The target is enoyl-CoA hydratase from Pseudomonadota (the sequence may be a single domain of it), and the binder is a nanobody, numbered sequentially along the chain shown.

Target sequence: MEFAKYETIRFERRDRVLTVIFNQPEKLNSFIERSHTELSTVFSDVAEDPESDIIVVTGSGRAFSAGGDILGMQRLRDTPVEFYKGIREAKKVVYSLLDCDKPVVAKVNGDAIGLGATVALFCDVVIATEEARLADPHNNVGLIAGDGGQIIWPQLIGYARAKHHLFTGEKINGKRAAEIGLIHAAVPAAELDAAVDAYVDRLSRLPAQSLRWTKATVNIPLKQLAHALMDVGMSYEGLASMTTADHGEAIKAFAEKRQPKFVGR

Starting nanobody: QVKLEESGGGLVQAGGSLRLSCAASGSISNIEVMGWFRQAPGKEREFVADIDLDDGSTYYADSVKGRFTIYRDNYKNTVYLQMNSLKPEDTAVYYCNAFESLLGKAYWGQGTQVTVSS

Predicted starting complex, target first:
């Protein structure tokens, strides 16, 4: 399969391993406009690639991904049809990662923030640098993690730890993330390539159809949960949160480089 | 509405050194990362190095590690690239880049030529 339609994502092949590389390092691999749309289709496309059995996902440059565009959601509230298209894309990101029956290994080379963290954490195995920081700071700008963070954080680390991170937006580095079970493993940055290659080579020696069916069956409850929660999450994030004065204040304060003054409405 | 001004390029012999600078002006309060890309003739623009303006952390392409050093002034509006042990393959136009987090937008300078002669 050729991936020529992708302008913001690069692909590399090694044997039957396909590496998906977010390739806008000048924007810290943000998912904005074209790259958000490409993110919404890429995991469906790699699932259908006959030349790969294992998928690796990583970022180019310093970051894994800085996540989505906070102003993009606000602009869409005056254009409800375009807002619905954004919701459809956000749902496709989550659903396509869960529906991909190939093992997907996240190689978290640097910070994974907001939707960046969500993409990484919905992958099947996450190996990060010890210094990489994961966070979901939606609440810091008067939004909620309705695009998947509200689903995956509690599933990996339980409600108490997940609520702490989703309330505060506090960053967690790879070393601590591995210790509490948010991710599979963390290694020093110089060892990341080798650690991921070793893990992928181990999977390559196992029966591909058994790996696929293991993922497909393990994912059934998580897919059911995602289908139950994505529409309400996106509605609270987009339609409810974006209409509050506090979200407007967060954006204004950010643009003015000052502390926001929240009033609870 | 961020403006980037590069300086410091020129002609240098292999093994020599140059220092590039990039001054940011305009609406710079939300600039999160500044750095450098380069483009040799007939090649695609490639990442060289960047620095996070909040925590000072740096990141380098493998091809320049140990030879190039990126750093910032105390006011976080000017970034420098110290290029040591220059090689002919470092010959390129060097572009300053800044990432503005509020709009999710990358800004580019006009470029400064670096030529490394044998």
């Amino acid at each position: 399969m050729e991936f020529a339609k992708y302008e913001t994502i690069r692909f590399e092949r090694r044997d039957r391993v396909l590496t998906v590389i977010f390739n806008q390092p000048e924007k810290l691999n943000s998912f904005i406009e074209r790259s958000h749309t490409e993110l919404s289709t890429v995991f469906s496309d790699v699932a259908e690639d006959p030349e790969s059995d294992i998928i690796v996902v990583t970022g180019s440059g310093r970051a894994f991904s800085a996540g989505g565009d906070i102003l993009g959601m606000q602009r869409l509230r005056d254009t409800p049809v375009e807002f619905y298209k954004g919701i459809r894309e956000a749902k496709k990101v989550v659903y396509s990662l869960l529906d991909c029956d190939k093992p997907v290994v996240a190689k978290v080379n640097g910070d994974a923030i907001g939707l960046g963290a969500t993409v990484a954490l919905f992958c099947d195995v996450v190996i990060a640098t010890e210094e990489a920081r994961l966070a979901d700071p939606h609440n810091n700008v008067g939004l909620i993690a309705g695009d998947g963070g509200q689903i995956i954080w509690p599933q990996l680390i339980g409600y108490a730890r997940a609520k702490h991170h989703l309330f505060t937006g506090e960053k967690i580095n790879g070393k601590r993330a591995a210790e509490i079970g948010l991710i599979h493993a963390a290694v020093p940055a110089a060892e990341l390539d080798a650690a991921v290659d070793a893990y992928v080579d181990r999977l390559s020696r196992l029966p591909a159809q058994s790996l696929r069916w293991t993922k497909a069956t393990v994912n059934i409850p998580l897919k059911q949960l995602a289908h139950a929660l994505m529409d309400v999450g996106m509605s609270y994030e987009g339609l409810a949160s974006m209409t509050t004065a506090d979200h407007g204040e967060a954006i204004k304060a950010f643009a003015e480089k000052r502390q926001p003054k929240f009033v609870g409405r | 509405q961020v403006k980037l001004e590069e300086s410091g390029g020129g002609l240098v012999q292999a093994g020599g050194s140059l220092r590039l600078s990039c001054a940011a002006s305009g609406s710079i309060s939300n600039i999160e990362v500044m750095g450098w890309f380069r483009q040799a003739p007939g090649k695609e623009r490639e990442f060289v190095a960047d620095i996070d303006l909040d925590d000072g952390s740096t990141y380098y392409a493998d091809s320049v590690k140990g030879r190039f050093t990126i750093y910032r002034d105390n006011y976080k509006n000017t970034v420098y690239l110290q290029m040591n042990s220059l090689k002919p393959e470092d010959t390129a136009v060097y572009y300053c880049n800044a990432f503005e987090s509020l709009l999710g937008k990358a800004y580019w300078g006009q470029g400064t030529q670096v030529t490394v002669s044998s």

Nothing here was tested in the lab: the structures, the contacts and every effect on binding are a model's predictions.

Trial 1 makes p.Phe99Ser + p.Leu102Ile, both in CDR3. The result is a large predicted loss, so the starting design remains the best design so far. In that design, Phe99 packs against the target's Glu26, Lys27 and Leu28, while Leu102 covers the target's Leu71, Phe254 and Ala255. The model can't place the double mutant reliably, so its new contacts are unknown. Serine is small and polar, and probably can't replace the aromatic surface of Phe99, but the pair isn't separated.

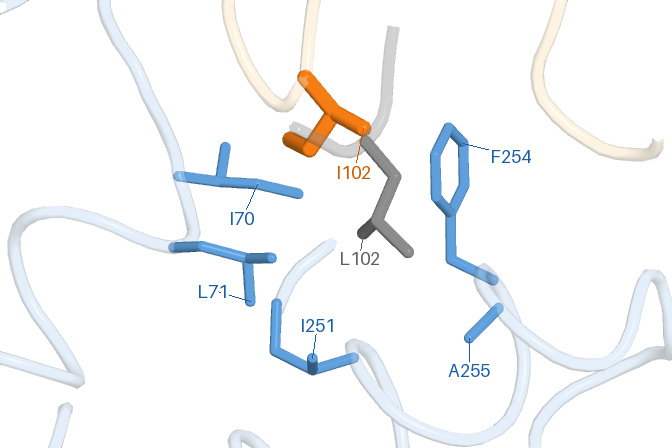
Close-up of p.Leu102Ile laid onto the earlier design's pose, with the old side chain in gray, the new one in orange and the target's Ile70, Leu71, Ile251, Phe254 and Ala255 in blue. Each close-up shows one of several predicted models, with close polar atoms joined by dashes; only those that persist from model to model count as bonds in the text.

Trial 2 combines p.Asp52Glu + p.Leu53Val in CDR2 with p.Leu103Thr in CDR3. It is predicted to be deleterious, and none of the three is kept. Position 52 only grazes the target's Arg62 before and after, with glutamate also brushing Arg133, and position 53 has no lasting contact either way. The clearer change is at 103, where leucine packs on the target's Leu71 and threonine makes only slight contact with Asp69 and Leu71. A shorter, more polar side chain likely covers the target's leucine less well.

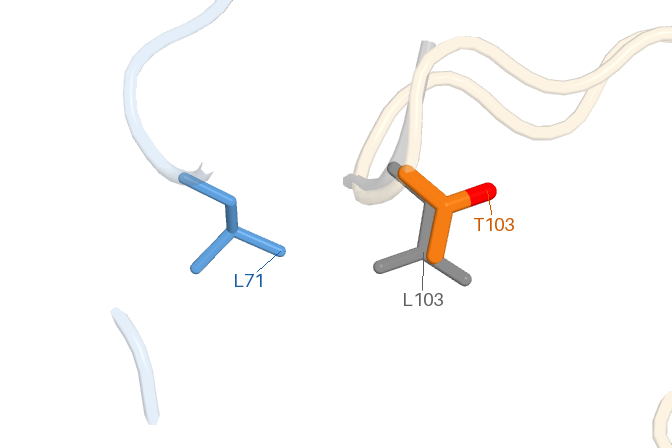
Close-up of p.Leu103Thr beside the target's Leu71.

Trial 3 brings in p.Thr58Ser + p.Tyr59Phe in CDR2 and p.Gly104Pro in CDR3. Together they are expected to hurt binding badly, and the best design so far doesn't change. Tyr59's side chain hydrogen-bonds to the backbone of the target's Gly61 and packs on Gly61 and Arg62. Phenylalanine keeps the packing but has no hydroxyl for the hydrogen bond, which may be part of the cost. Pro104 gains packing on the target's Ile32 and Asp69, yet Leu102 loses its contact with Ala255 and Ala106 its contact with Lys27. Position 58 merely touches Arg62 throughout.

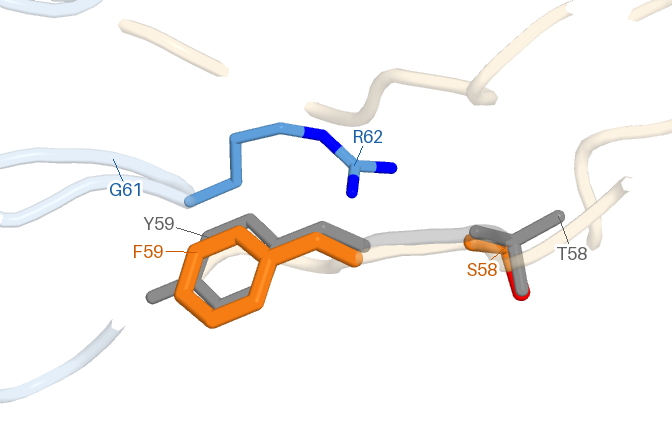
Close-up of p.Tyr59Phe and p.Thr58Ser with the target's Gly61 and Arg62.

Trial 4 tries p.Ser57Gln in CDR2 with p.Leu102Phe + p.Leu103Ala in CDR3. This is a predicted loss, and the mutations are dropped. Position 57 keeps its backbone hydrogen bond to the target's Arg62, but the one from the serine side chain disappears. Phe102 packs on the target's Ile70, Leu71, Ile251 and Phe254 and adds backbone-to-backbone hydrogen bonds with Ile70 and Leu71, though it gives up Ala255. Ala103 still packs on Leu71. On contacts alone, position 102 looks richer, so they don't really explain the result.

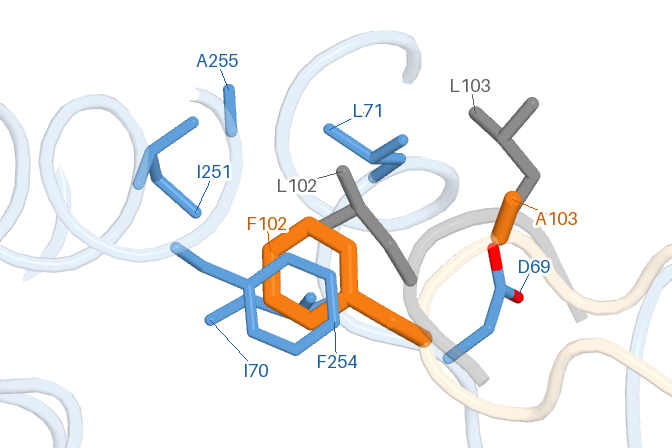
Close-up of p.Leu102Phe and p.Leu103Ala with the target's Asp69, Ile70, Leu71, Ile251, Phe254 and Ala255.

Trial 5 pairs p.Asp52Leu in CDR2 with p.Phe99Tyr in CDR3. The pair is predicted to be beneficial, and both mutations carry forward into a new best design so far. Leu52 now packs on the target's Arg62, which Asp52 only skimmed. Tyr99 still packs on the target's Lys27 and Leu28, loses Glu26, and gains a hydrogen bond to Ser30. The added hydroxyl plausibly helps by giving an aromatic side chain a polar partner. The gain comes even though Ser57 loses its side-chain hydrogen bond to Arg62, and the trial can't say which mutation matters more.

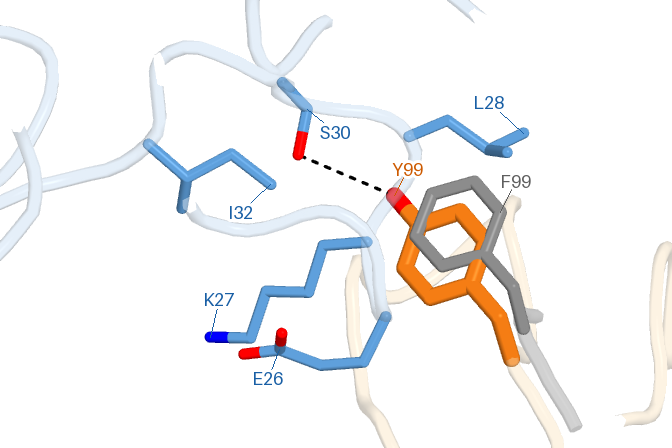
Close-up of p.Phe99Tyr with the target's Glu26, Lys27, Leu28, Ser30 and Ile32.

Trial 6 adds p.Ser101Glu + p.Gly104His, both in CDR3. The model predicts a loss, and neither is retained. Glu101 packs on the target's Phe254, where Ser101 makes only light contact. His104 packs on the target's Ile32 and Asp69 and hydrogen-bonds to Asp69, where glycine just touches Lys27 and Ile32. Meanwhile Tyr99 loses its packing on Leu28. More contacts are gained than lost, so the contact picture doesn't account for the outcome.

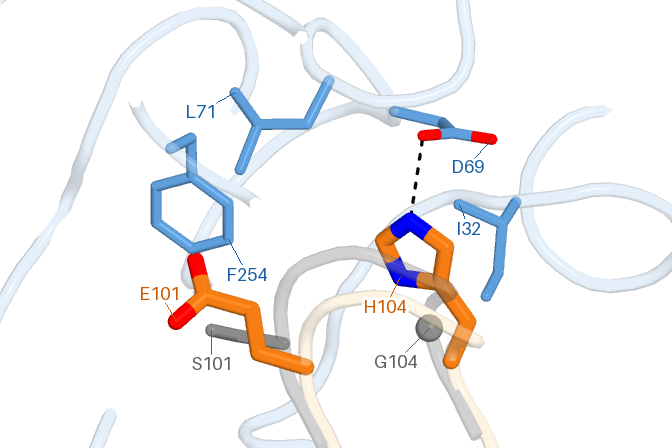
Close-up of p.Gly104His and p.Ser101Glu with the target's Ile32, Asp69, Leu71 and Phe254.

Trial 7 joins p.Tyr59Arg in CDR2 to p.Ala106Gln in CDR3. It is predicted to be strongly deleterious, and the best design so far stands. Tyr59 has its hydrogen bond to the Gly61 backbone and its packing on Gly61 and Arg62 to lose; Ala106 has its packing on the target's Glu26 and Lys27. No dependable arrangement is predicted for the mutant. One likely problem is charge, since Arg59 would put a second positive group near the target's Arg62.

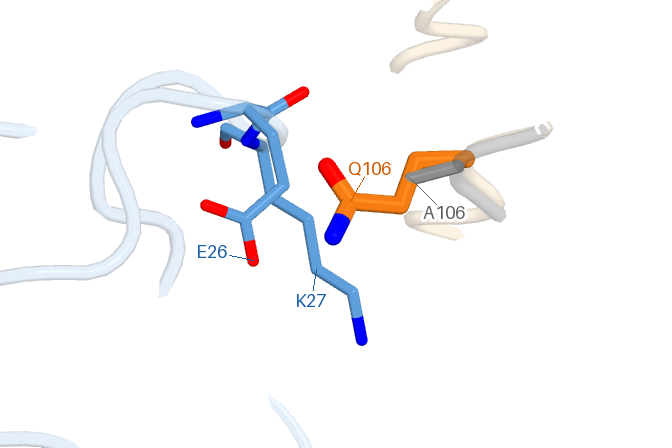
Close-up of p.Ala106Gln laid onto the earlier design's pose, with the target's Glu26 and Lys27.

Trial 8 contains p.Asp55Glu in CDR2 and p.Ala106Gly in CDR3. A large predicted loss follows, and both are left behind. Asp55 has no stable contact, and Glu55 only brushes the target's Arg133. At 106, the packing on the target's Glu26 and Lys27 vanishes, and Val33 in CDR1 also loses its contact with Leu28. Glycine has no side chain to fill the space alanine occupied, which may explain much of the damage.

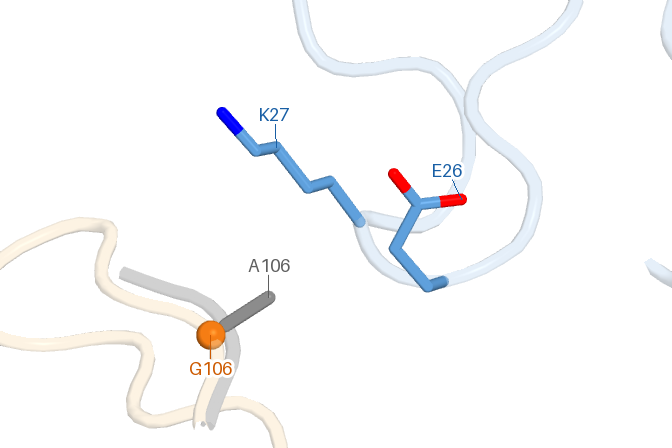
Close-up of p.Ala106Gly with the target's Glu26 and Lys27.

Trial 9 introduces p.Ser29Arg in CDR1 and p.Asp54Glu in CDR2. The combination is predicted to be neutral, and it is not carried forward. The backbone of residue 29 hydrogen-bonds to the target's Lys257 in both versions, and Arg29 adds packing on that lysine. Position 54 has no steady contact before or after. Perhaps the extra packing is offset by bringing two positive charges together.

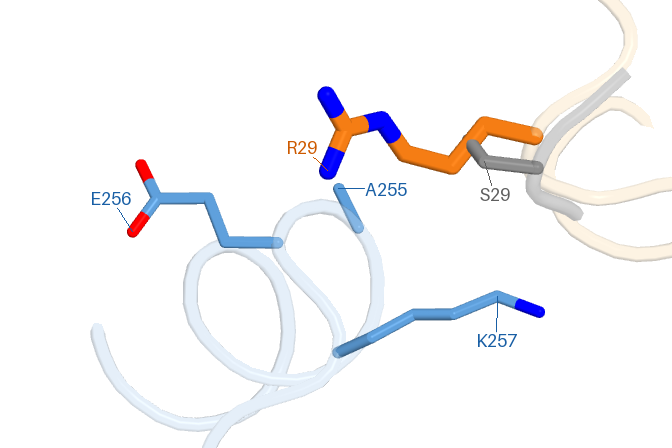
Close-up of p.Ser29Arg with the target's Ala255, Glu256 and Lys257.

Trial 10 tests p.Asn30Asp in CDR1 with p.Leu52Trp + p.Ser57Tyr in CDR2. It is expected to hurt severely, and all three are discarded. Before the change, Asn30's side chain hydrogen-bonds to the backbone of the target's Ala255, Leu52 packs on Arg62, and Ser57's backbone hydrogen-bonds to Arg62. The model has no reliable position for the mutant. Two much bulkier CDR2 side chains could crowd the Arg62 area, but the trial doesn't isolate them from the new charge at 30.

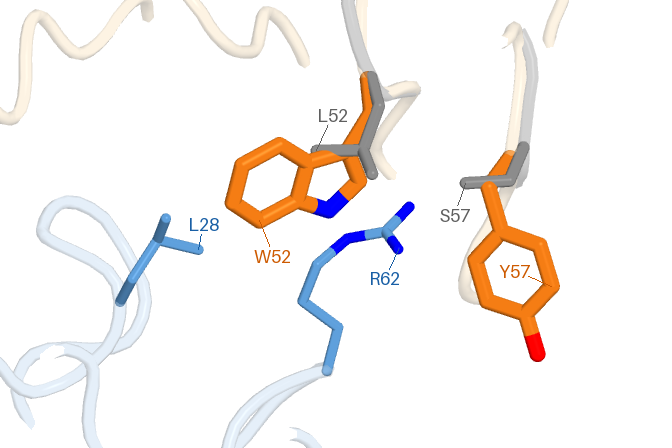
Close-up of p.Leu52Trp and p.Ser57Tyr laid onto the earlier design's pose, with the target's Leu28 and Arg62.

Trial 11 makes p.Ser29Arg + p.Glu32Lys in CDR1 and p.Ser101Glu in CDR3. This is a predicted gain, and all three join the best design so far. Arg29's side chain now hydrogen-bonds to the backbone of the target's Ala255 and packs on Lys257, replacing the earlier backbone hydrogen bond to Lys257. Lys32 packs on the target's Leu28, which Glu32 barely reached, and Glu101 packs on Phe254. Tyr99 loses its packing on Leu28. The carbon chain of Lys32 may suit the target's leucine, but the credit belongs to the trio.

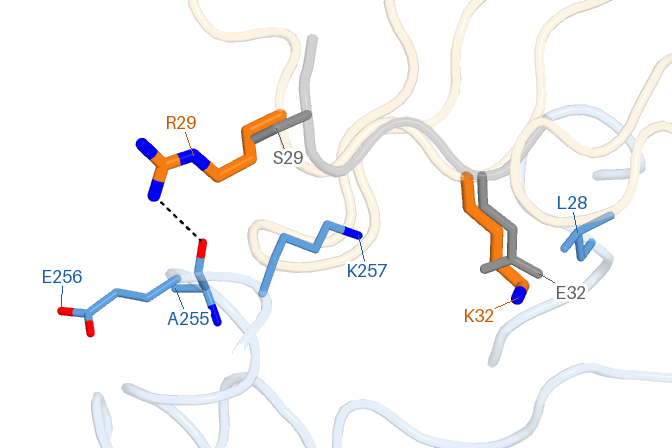
Close-up of p.Ser29Arg and p.Glu32Lys with the target's Leu28, Ala255, Glu256 and Lys257.

Trial 12 comprises p.Arg29Ala in CDR1, p.Leu52Trp in CDR2 and p.Asn97Gln in CDR3. The prediction is a large loss, and the previous design is kept. Arg29 has the Ala255 hydrogen bond and Lys257 packing just described, Leu52 packs on Arg62, and Asn97 only touches the target's Glu26. Again, the mutant has no trustworthy pose. Alanine is too short and nonpolar to do what Arg29 does, though p.Leu52Trp may be just as much to blame.

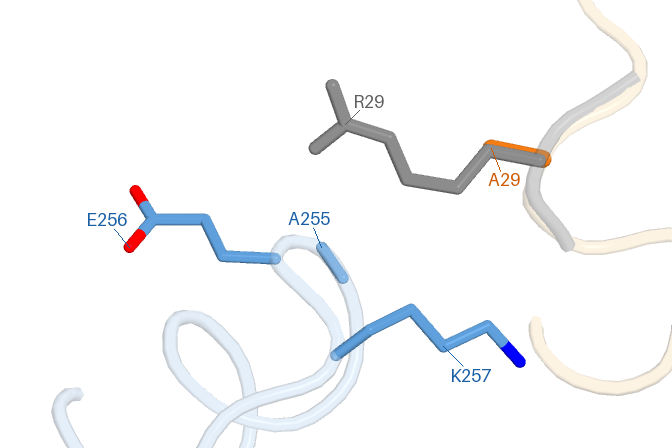
Close-up of p.Arg29Ala laid onto the earlier design's pose, with the target's Ala255, Glu256 and Lys257.

Trial 13 puts p.Thr58Asp in CDR2 alongside p.Asn97Arg + p.Glu101Thr in CDR3. It is predicted to be highly deleterious, and nothing is carried over. Arg97's side chain hydrogen-bonds to the backbone of the target's Pro25 and Glu26 and packs on Glu26. Arg29 gains a hydrogen bond to the backbone of Glu256, and Tyr99 packs on Leu28 again. Against that, Thr101 only skims Phe254, while position 58 still just touches Arg62. So large a loss isn't explained by these contacts.

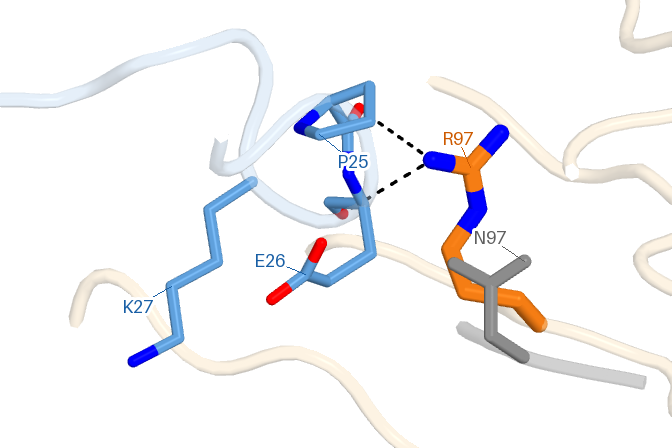
Close-up of p.Asn97Arg with the target's Pro25, Glu26 and Lys27.

Trial 14 unites p.Asn30Trp in CDR1, p.Thr58His in CDR2 and p.Ala106Met in CDR3. A severe loss is predicted, so the best design so far is unchanged. Trp30 packs broadly on the target's Phe254, Ala255, Glu256 and Lys257, but the Asn30 hydrogen bond to the Ala255 backbone is gone. Met106 packs on the same Glu26 and Lys27 as alanine, His58 adds nothing notable, and Tyr99 loses its hydrogen bond to Ser30. The added bulk may buy surface at the expense of polar contacts.

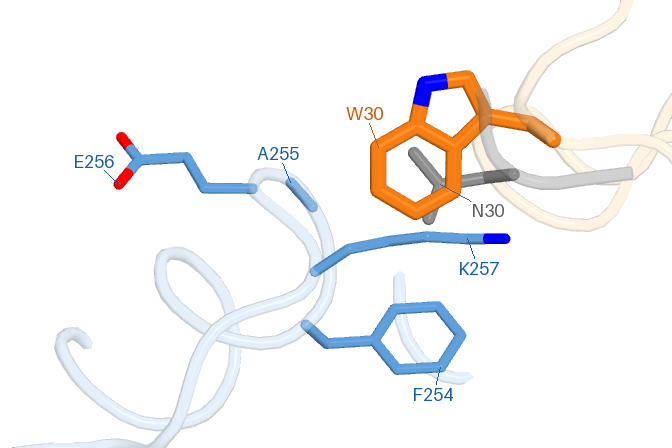
Close-up of p.Asn30Trp with the target's Phe254, Ala255, Glu256 and Lys257.

Trial 15 couples p.Tyr99Gln with p.Gly104Phe in CDR3. Binding is expected to suffer greatly, and both are rejected. Tyr99 packs on the target's Lys27 and hydrogen-bonds to Ser30, whereas Gly104 just touches Lys27 and Ile32. The mutant can't be placed with confidence. Glutamine is polar but lacks the aromatic ring, a plausible weakness here, although Phe104 could also be responsible.

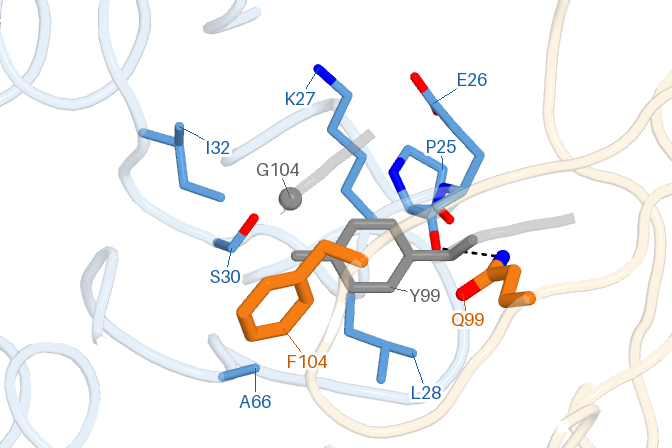
Close-up of p.Tyr99Gln and p.Gly104Phe with the target's Pro25, Glu26, Lys27, Leu28, Ser30, Ile32 and Ala66.

Trial 16 changes neighbors in CDR2, p.Ile51Tyr + p.Leu52Tyr. This too is a large predicted loss, and neither mutation is adopted. Neither tyrosine holds a steady contact, so Leu52's packing on the target's Arg62 is lost. Ser57 loses its backbone hydrogen bond to Arg62, and Tyr59 loses both its hydrogen bond to Gly61 and its packing there. Tyr99 regaining Leu28 is small compensation. Two large side chains side by side probably push this loop out of place.

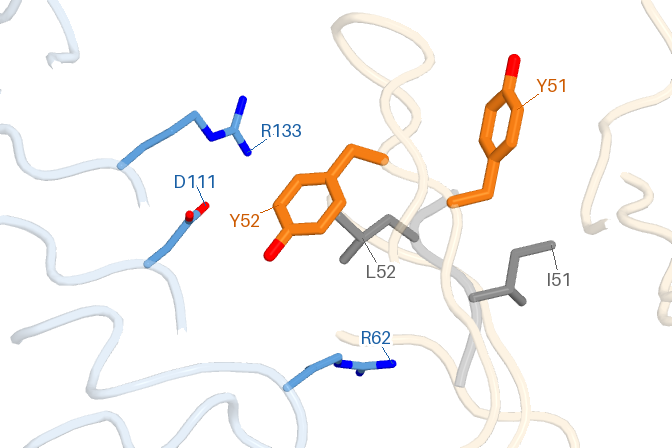
Close-up of p.Leu52Tyr and p.Ile51Tyr with the target's Arg62, Asp111 and Arg133.

The overall best is therefore the design from trial 11, carrying p.Ser29Arg, p.Glu32Lys, p.Asp52Leu, p.Phe99Tyr and p.Ser101Glu, with a large predicted gain over the start.

Final nanobody: QVKLEESGGGLVQAGGSLRLSCAASGSIRNIKVMGWFRQAPGKEREFVADILLDDGSTYYADSVKGRFTIYRDNYKNTVYLQMNSLKPEDTAVYYCNAYEELLGKAYWGQGTQVTVSS

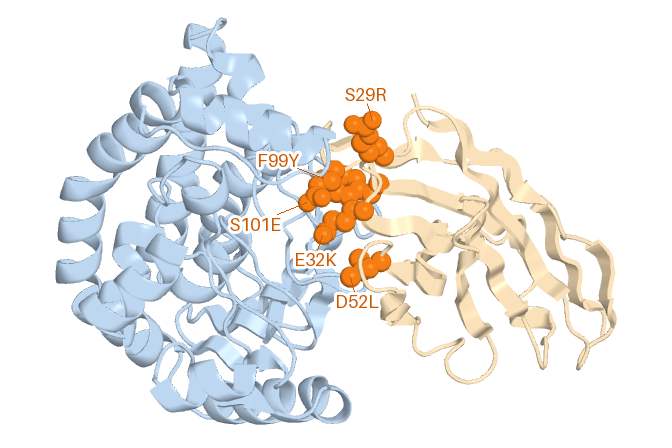
The whole final complex, with the target in pale blue, the binder in pale orange and the side chains that differ from the start as orange spheres.

For this target, the predictions favor a CDR2 that surrounds Arg62: Asp50 forms a salt bridge with it, a mid-sized nonpolar Leu52 packs on it, and a small Ser57 hydrogen-bonds to it. Tyr59 should stay, since both phenylalanine and arginine appear in large losses. Bulky aromatics at 52 are best avoided, as tryptophan (twice) and tyrosine fare badly, always with companions.

In CDR3, position 99 wants an aromatic side chain with a hydroxyl, able to pack on Lys27 and reach Ser30. Ala106 looks tightly constrained: glycine, glutamine and methionine all accompany large losses. Leucine is the safest choice at 102 and 103, and Gly104 is better left alone, though none of those replacements was tested singly. Glu101 is favored only in context, having appeared in both a loss and a gain.

In CDR1, keep Asn30 for its hydrogen bond to Ala255, and prefer long side chains at 29 and 32, where arginine and lysine reach Ala255, Lys257 and Leu28. Arg29 was neutral in other company, so its own share is uncertain. Finally, don't judge a mutation by added contacts alone: Phe102, His104, Arg97 and Trp30 all gain some, yet each belongs to a combination predicted to bind worse.